Target, the putative Se/S carrier protein-like domain-containing protein from Clostridia (possibly one domain of it): MEKYYLITFENSSGAMKTERYLKAQNFRLAVMPTPTYITKSCGISIRVEEEQGEKVKQLLERGETIYKNLYKKEENEMRKIL

Starting binder, a nanobody (VHH): QVQLQESGGGLVQAGGSLRLSCAASGRTPSIILMAWFRQTPGKEREFVAAIEWINGDTLYADSVKGRLTISRGNAKNTVSLQMNVLKPDDTAVYYCAAQGLNEPGNDYYWGQGTQVTVSS

Predicted complex (target, then binder):
Amino acid sequence: MEKYYLITFENSSGAMKTERYLKAQNFRLAVMPTPTYITKSCGISIRVEEEQGEKVKQLLERGETIYKNLYKKEENEMRKIL
Amino acid sequence: QVQLQESGGGLVQAGGSLRLSCAASGRTPSIILMAWFRQTPGKEREFVAAIEWINGDTLYADSVKGRLTISRGNAKNTVSLQMNVLKPDDTAVYYCAAQGLNEPGNDYYWGQGTQVTVSS
Repeated sequence: MEKYYLITFENSSGAMKTERYLKAQNFRLAVMPTPTYITKSCGISIRVEEEQGEKVKQLLERGETIYKNLYKKEENEMRKIL
Repeated sequence: QVQLQESGGGLVQAGGSLRLSCAASGRTPSIILMAWFRQTPGKEREFVAAIEWINGDTLYADSVKGRLTISRGNAKNTVSLQMNVLKPDDTAVYYCAAQGLNEPGNDYYWGQGTQVTVSS
């Protein structure tokens, strides 16, 4: 149940810009508090469900919008992908 | 360190309005982001709205767009949430949160929460 992708940001301007961009690309997303163990990041992050993860990953790899890191949440782990 | 104090919660009938306020006090860093989250029992804390302190940009959850408005308050380091056309689904504890400039990472300062209850 707790499998998803998390996009983190340097600052809130980046988070807001990317939220708008992904919404315009018809992603289903949720804004959430950044987990406390992910430091040196904006306090808000964007969650994208697992089904959309590969599409989001490719979009970020192409530099289509601003982000700091992309993480993948598994049952008990949070792994940095990008 | 920083204390956040919410006020303005209460009981209201569906369709009604409430205005929440949150003030930061104590040793206050330069605030860069203030936000509201809400939580119902058994669910994760849900994002409601945020305001970027310097430029005033705002962000809203889809479920509240057009009904709730976040703004800077009249007093220093104060944020408000104007809540209009309230629905029973808006019933929750509302938490104020703030991120300061010199707080690396993702740690918010959190308030204790204020209950909003919307009845039919």

The site on the target includes a helical face (Ser12, Ser13, Met16, Glu19, Arg20, Lys23), a hydrophobic strand surface (Val31, Pro33, Ile44) and a loop from Thr34 to Gly43. The binder's CDR2 lies against the helical face, and its CDR3 hydrogen-bonds to the loop backbone. Its framework residues Phe37, Phe47 and Trp110 cover target Val31 and Pro33.

Numbering is sequential along each chain and follows no antibody scheme. All structures and outcomes here are model predictions that have not been checked by experiment.

The first variant combines p.Glu52Tyr and p.Asp57Glu in CDR2, and ranks far lower than the starting design. Originally, binder Glu52 hydrogen-bonds to target Ser12 and rests against Ser13, while binder Asp57 touches target Met16. The variant cannot be placed reliably on the target. An aromatic ring may fit poorly beside the small serines, but either mutation could be responsible.

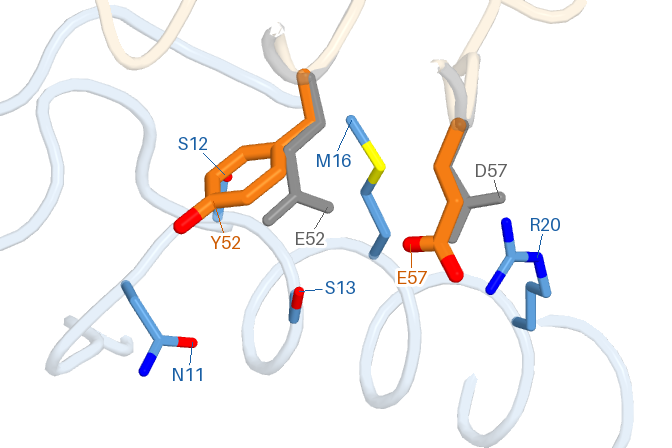
Mutations p.Glu52Tyr and p.Asp57Glu, laid onto the earlier pose near target Ser12, Ser13, Met16 and Arg20, with old side chains gray, new ones orange and target residues blue. Dashes in these pictures mark polar contacts in a single prediction; only those that persist from model to model count as bonds in the text.

On its own, p.Glu52Ile is predicted to be strongly deleterious. A branched hydrocarbon replaces the carboxylate facing target Ser12 and Ser13, and no dependable pose emerges. This suggests that the serines favor a polar partner.

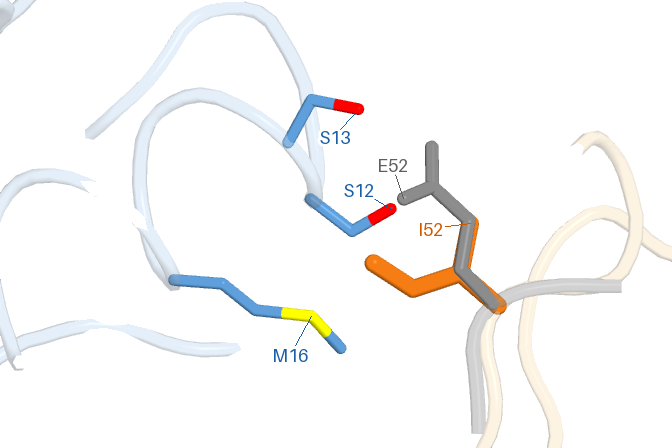
Mutation p.Glu52Ile, laid onto the earlier pose beside target Ser12, Ser13 and Met16.

The CDR3 pair p.Asn106Gln and p.Asp107Ser is predicted to be neutral and is not kept. Binder Asn106 hydrogen-bonds to the backbone of target Thr34 and Pro35, whereas Gln106 makes no lasting contact. In exchange, binder Ser107 bonds to the target's Thr34 backbone, where Asp107 only grazes target Thr36. The backbone of binder Thr58 also gains a bond to target Arg20, so losses and gains may cancel.

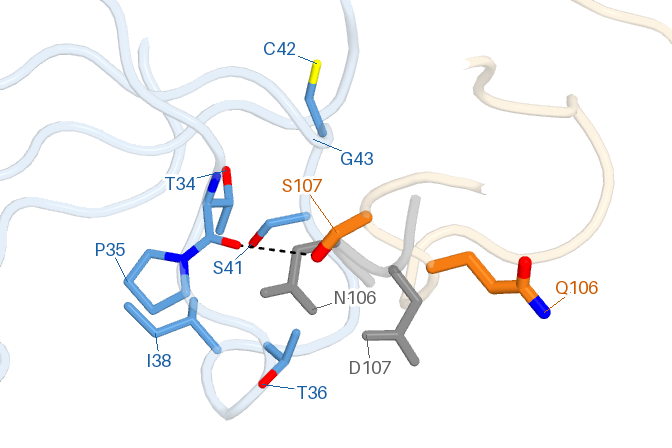
Mutations p.Asn106Gln and p.Asp107Ser beside target Thr34, Pro35 and Thr36.

With p.Leu33Ile in CDR1, computed binding goes down sharply. Binder Leu33 sits against target Ser12 and Ile44, but the isoleucine variant has no well-defined placement. The two side chains are isomers of similar hydrophobicity, so shape probably matters here: isoleucine branches closer to the backbone.

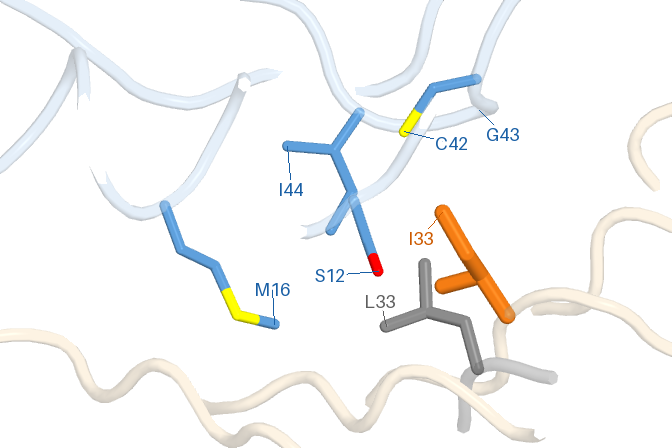
Mutation p.Leu33Ile with target Ser12, Met16 and Ile44.

A variant carrying p.Leu33Thr and p.Gly105Tyr ranks lower. Threonine is smaller and more polar than the leucine that meets target Ile44. Tyrosine adds bulk in CDR3, where glycine only skims target Thr39, Lys40 and Ser41. The resulting pose is uncertain, and the two effects cannot be separated.

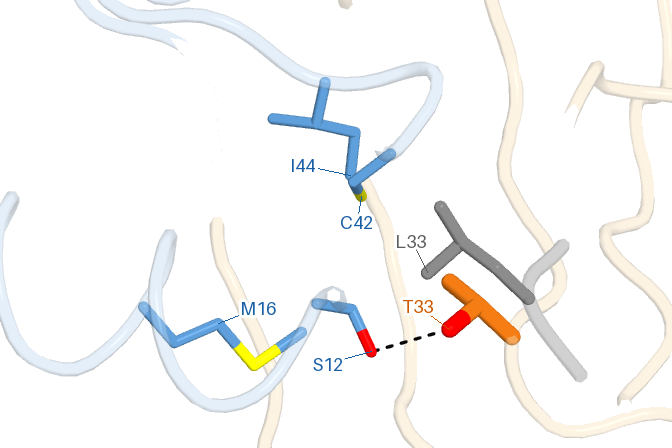
Mutation p.Leu33Thr near target Ser12 and Ile44.

Computed binding holds steady with p.Asp57Gln, and the starting design remains the best design so far. Binder Asp57 leans on target Met16, while Gln57 only brushes that residue and Ser13. Neither the charge nor the closer contact seems essential in this background.

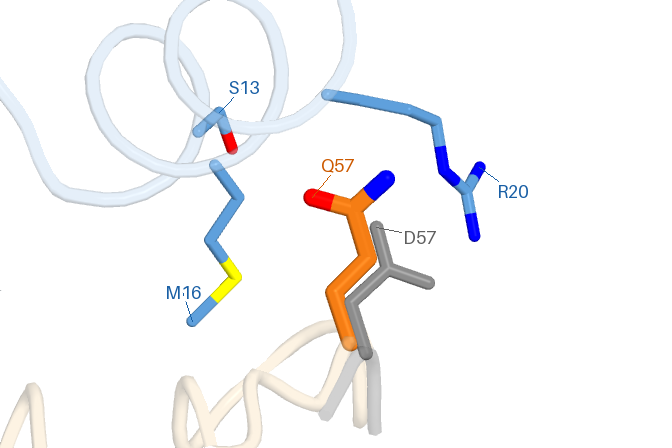
Mutation p.Asp57Gln with target Ser13, Met16 and Arg20.

Together, p.Glu52Ile and p.Pro104Lys rank far lower. Binder Pro104 in CDR3 has no stable target contact to lose, whereas position 52 again gives up its polar group beside target Ser12. No reliable pose results. Since p.Glu52Ile alone causes a large drop, this says little about the lysine.

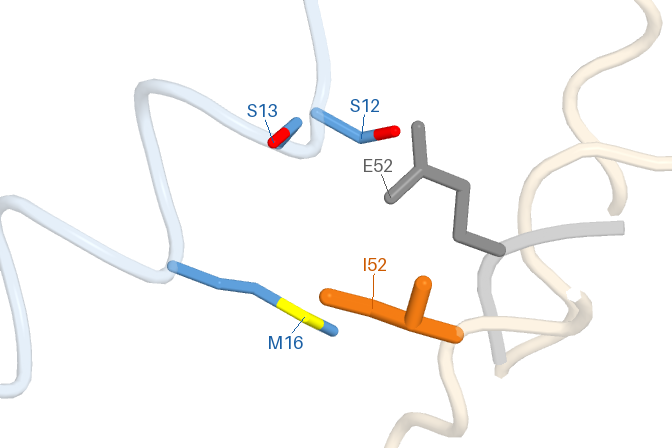
Mutation p.Glu52Ile near target Ser12, Ser13 and Met16.

Pairing p.Ala50Pro with p.Tyr108Trp is predicted to be highly deleterious. Binder Ala50 in CDR2 lightly touches target Met16, and binder Tyr108 in CDR3 lies against target Gly43 and Ile44. The new contacts cannot be assigned with confidence. Proline could strain the binder's backbone, or the larger indole ring could crowd the interface.

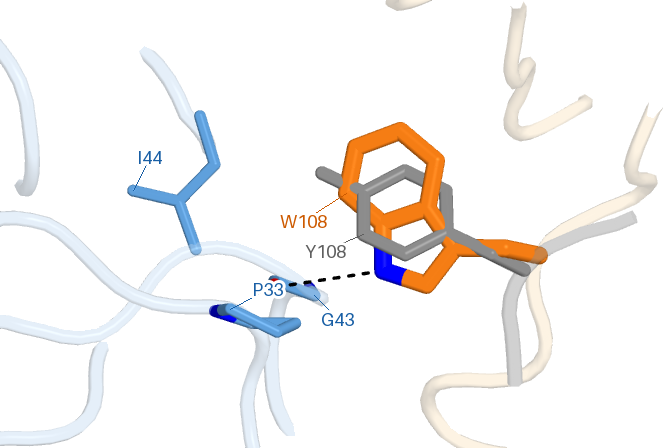
Mutation p.Tyr108Trp with target Pro33, Gly43 and Ile44.

The single mutation p.Gln99Ser lowers computed binding. Binder Gln99 in CDR3 hydrogen-bonds to the backbone of target Gly43, which serine scarcely reaches. The pose also shifts, and binder Asn106 loses its packing against target Thr34. Glutamine's length probably helps hold CDR3 against the target loop.

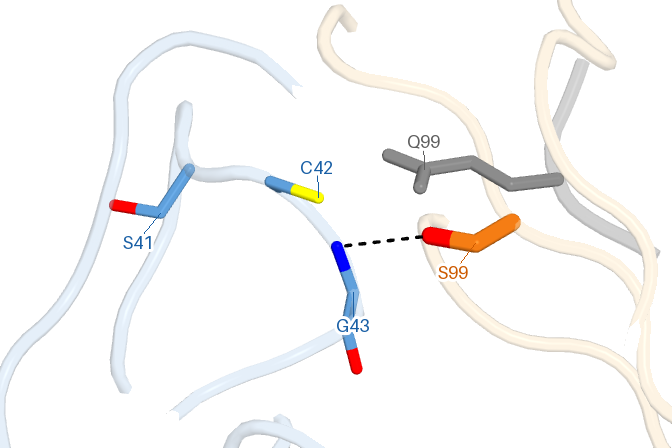
Mutation p.Gln99Ser beside target Ser41, Cys42 and Gly43.

The combination of p.Leu33Val and p.Ala50Leu is predicted to be deleterious. It shortens the side chain facing target Ser12 and Ile44 and enlarges the one near target Met16. Lost packing and crowding are both plausible, but without a trustworthy pose the contacts cannot settle the cause.

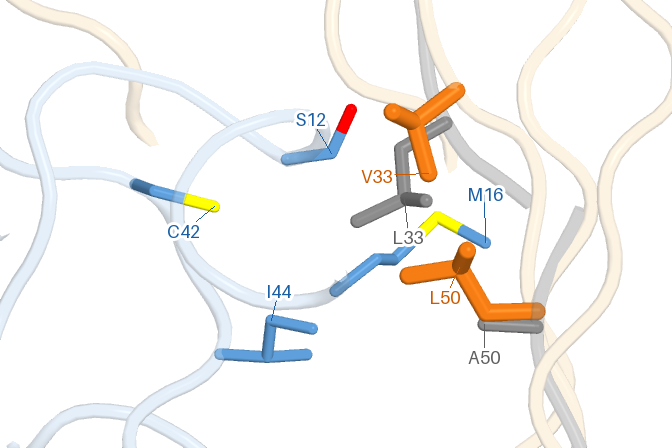
Mutations p.Leu33Val and p.Ala50Leu with target Ser12, Met16 and Ile44.

Computed binding falls steeply with p.Leu33Thr plus p.Gly105Trp. The leucine against target Ile44 is again removed, and the binder's placement is unresolved. The drop exceeds that of the threonine variant with tyrosine at 105, suggesting that the bigger ring is harder to accommodate near target Thr39 to Ser41.

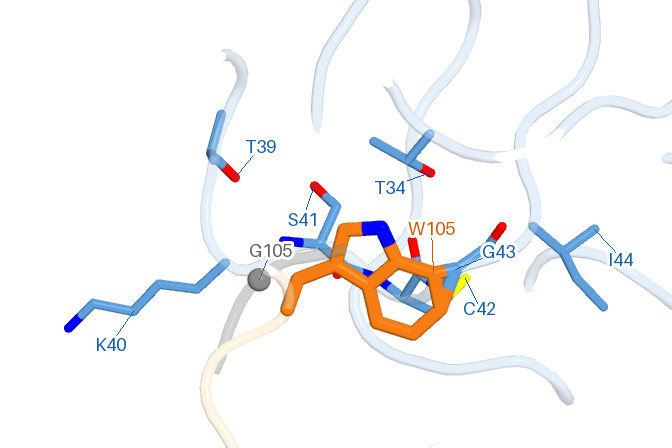
Mutation p.Gly105Trp beside target Thr39, Lys40 and Ser41.

The variant with p.Leu33Val and p.Leu59Met ranks lower. Binder Leu59 in CDR2 nestles among target Met16, Glu19 and Val31, and methionine offers a more flexible, unbranched replacement. With no convincing pose, and with binder Leu33 shortened too, methionine's own effect is unknown.

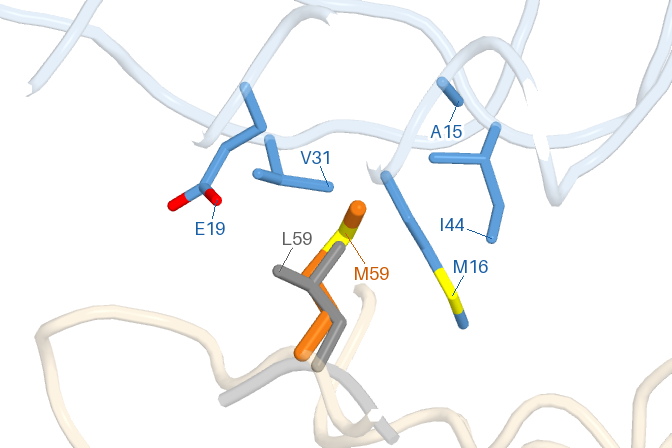
Mutation p.Leu59Met with target Met16, Glu19 and Val31.

Introducing p.Ala50Tyr and p.Glu52Val sends computed binding far down, and the model finds no reliable arrangement. Like isoleucine, valine at 52 has no side-chain hydrogen bond to offer target Ser12. Tyrosine may also be too large for alanine's place near target Met16.

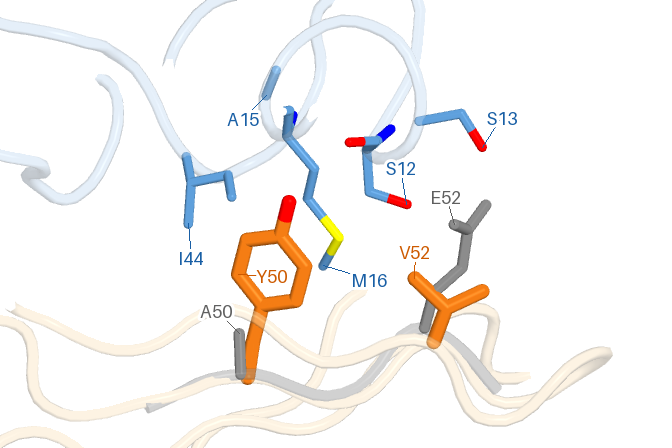
Mutations p.Ala50Tyr and p.Glu52Val, laid onto the earlier pose near target Ser12, Ser13 and Met16.

The pair p.Leu33Trp and p.Gln99Arg is predicted to be strongly deleterious. A bulky ring replaces the leucine against target Ile44, and a longer, charged side chain replaces the amide bonded to target Gly43. Either could disrupt the fit, but the pose is too uncertain to tell.

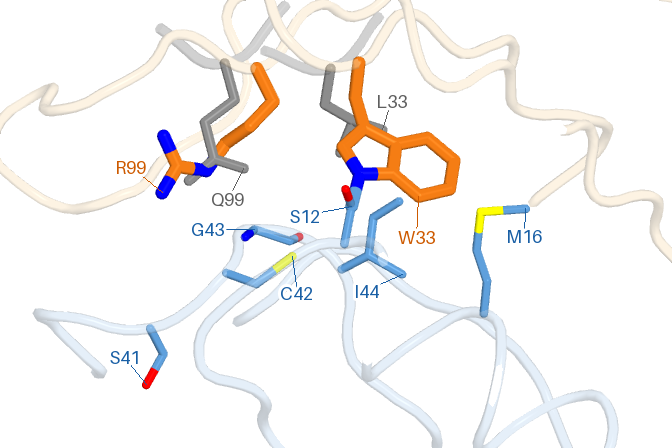
Mutations p.Leu33Trp and p.Gln99Arg with target Ser12, Gly43 and Ile44.

With p.Pro104Lys and p.Tyr108Leu, the variant ranks far higher and becomes the best design so far, so both mutations are carried forward. Binder Tyr108 contacts target Gly43 and Ile44, whereas Leu108 meets target Gly43 and Pro33, whose nonpolar ring plausibly suits a compact aliphatic partner. Binder Lys104 just reaches target Thr39 and Lys40, where proline has no regular contact, and removing proline may also let CDR3 settle differently.

Elsewhere, the backbone of binder Thr58 gains a hydrogen bond to target Arg20. Binder Glu52 loses its bond to target Ser12, so that bond appears dispensable here. Neither mutation is tested alone, and the gain belongs to the pair.

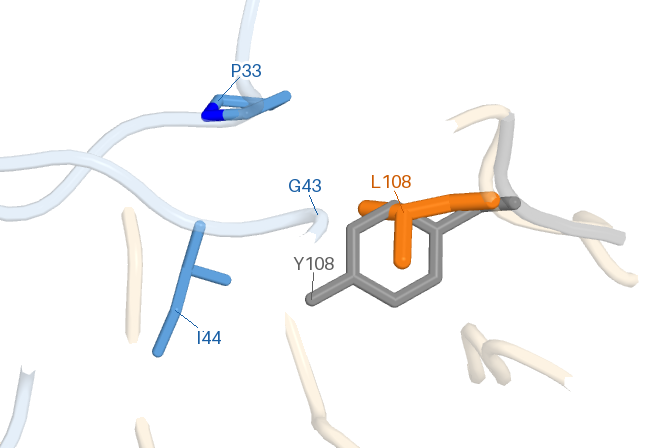
Mutation p.Tyr108Leu with target Pro33, Gly43 and Ile44.

On this new background, p.Glu52Asn is predicted to be neutral and is not retained. Binder Glu52 now rests against target Ser13 and Met16. Asparagine keeps the Met16 contact, gives up Ser13 and restores a hydrogen bond to target Ser12. An uncharged polar residue thus seems acceptable, though regaining the bond brings no net benefit.

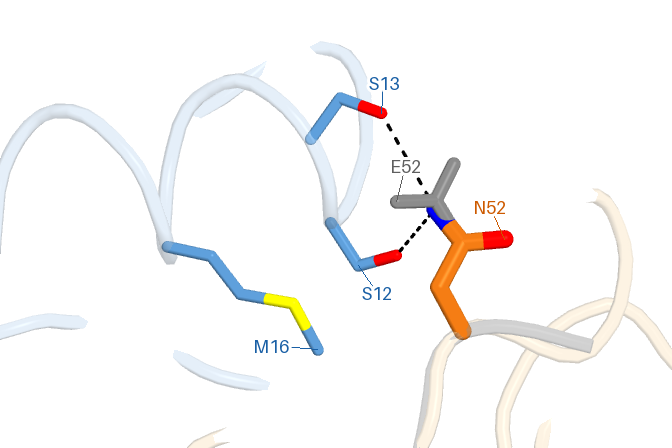
Mutation p.Glu52Asn beside target Ser12, Ser13 and Met16.

Combining p.Glu52Ser with p.Gln99Asn ranks lower than the best design so far. Binder Ser52 still touches target Met16 but loses Ser13. In this background, binder Gln99 bonds to the backbone of target Ser41 and Gly43 and lies against Cys42, while Asn99 keeps only the Gly43 bond. A new backbone-to-backbone hydrogen bond between binder Lys104 and target Lys40 apparently does not compensate. The result fits a need for reach at 99, although the serine may contribute.

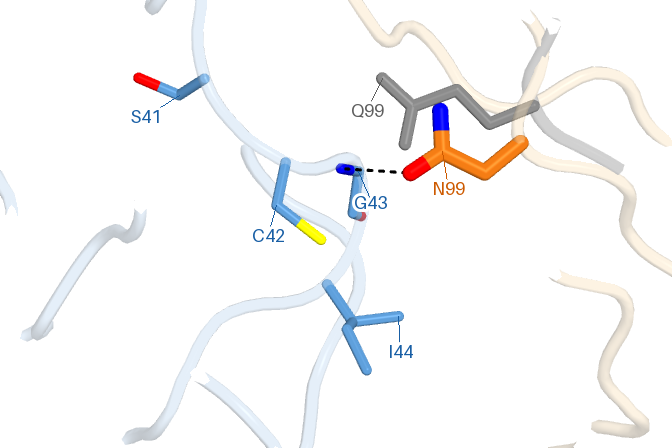
Mutation p.Gln99Asn with target Ser41, Cys42 and Gly43.

Computed binding goes up with p.Glu52Asp, which is kept. Like glutamate, binder Asp52 contacts target Met16, but it also hydrogen-bonds to target Ser12 and the backbone of Ser13. The charge is unchanged, so the shorter side chain probably positions the carboxylate better. Asparagine, though similar in size, lacks both the charge and the Ser13 bond.

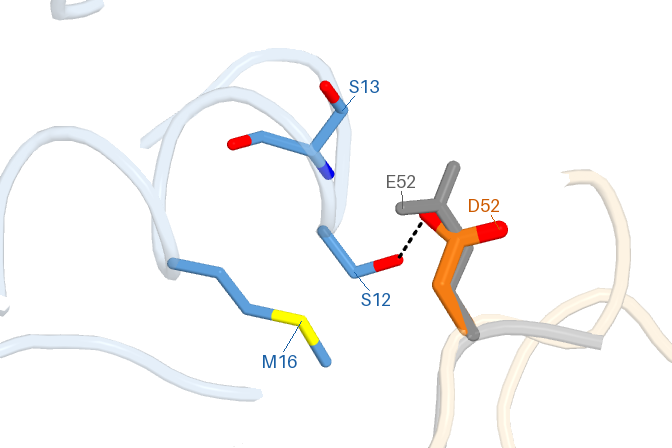
Mutation p.Glu52Asp beside target Ser12, Ser13 and Met16.

The best design overall carries p.Glu52Asp, p.Pro104Lys and p.Tyr108Leu. It ranks far higher than the start, and its interface is predicted with confidence.

Final sequence: QVQLQESGGGLVQAGGSLRLSCAASGRTPSIILMAWFRQTPGKEREFVAAIDWINGDTLYADSVKGRLTISRGNAKNTVSLQMNVLKPDDTAVYYCAAQGLNEKGNDLYWGQGTQVTVSS

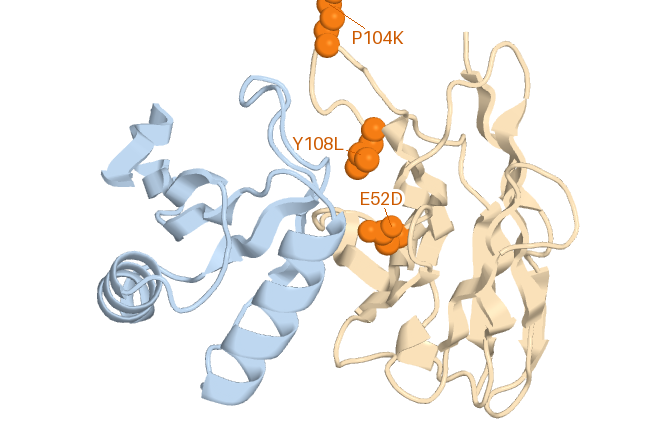
The whole final complex, with the target pale blue, the binder pale orange and the side chains that differ from the start as orange spheres.

Against this target, the predictions favor closely fitted hydrophobic contacts combined with polar groups that reach the target's backbone. At binder position 52, aspartate does best beside target Ser12 and Ser13. At 99, glutamine spans the distance to target Ser41 and Gly43. At 33, leucine fits against target Ile44, and every variant replacing it ranks lower. Leucine at 108, against target Pro33, is favored together with lysine at 104.

Other contacts support the final model, though their individual importance is not established. Binder Phe37 and Trp110 cover target Pro33, binder Phe47 meets target Val31, and binder Leu59 rests on target Met16 and Glu19. Binder Asp57 and Asp62 form salt bridges with target Arg20 and Lys23, respectively. Positions 57, 106 and 107 tolerate some polar substitutions in the starting background.

The predictions argue against hydrophobic residues at binder position 52, reshaping Leu33 and shortening Gln99. Bulky residues or proline at 50, aromatic rings at 105 and tryptophan at 108 also warrant caution, although each is seen only alongside another mutation.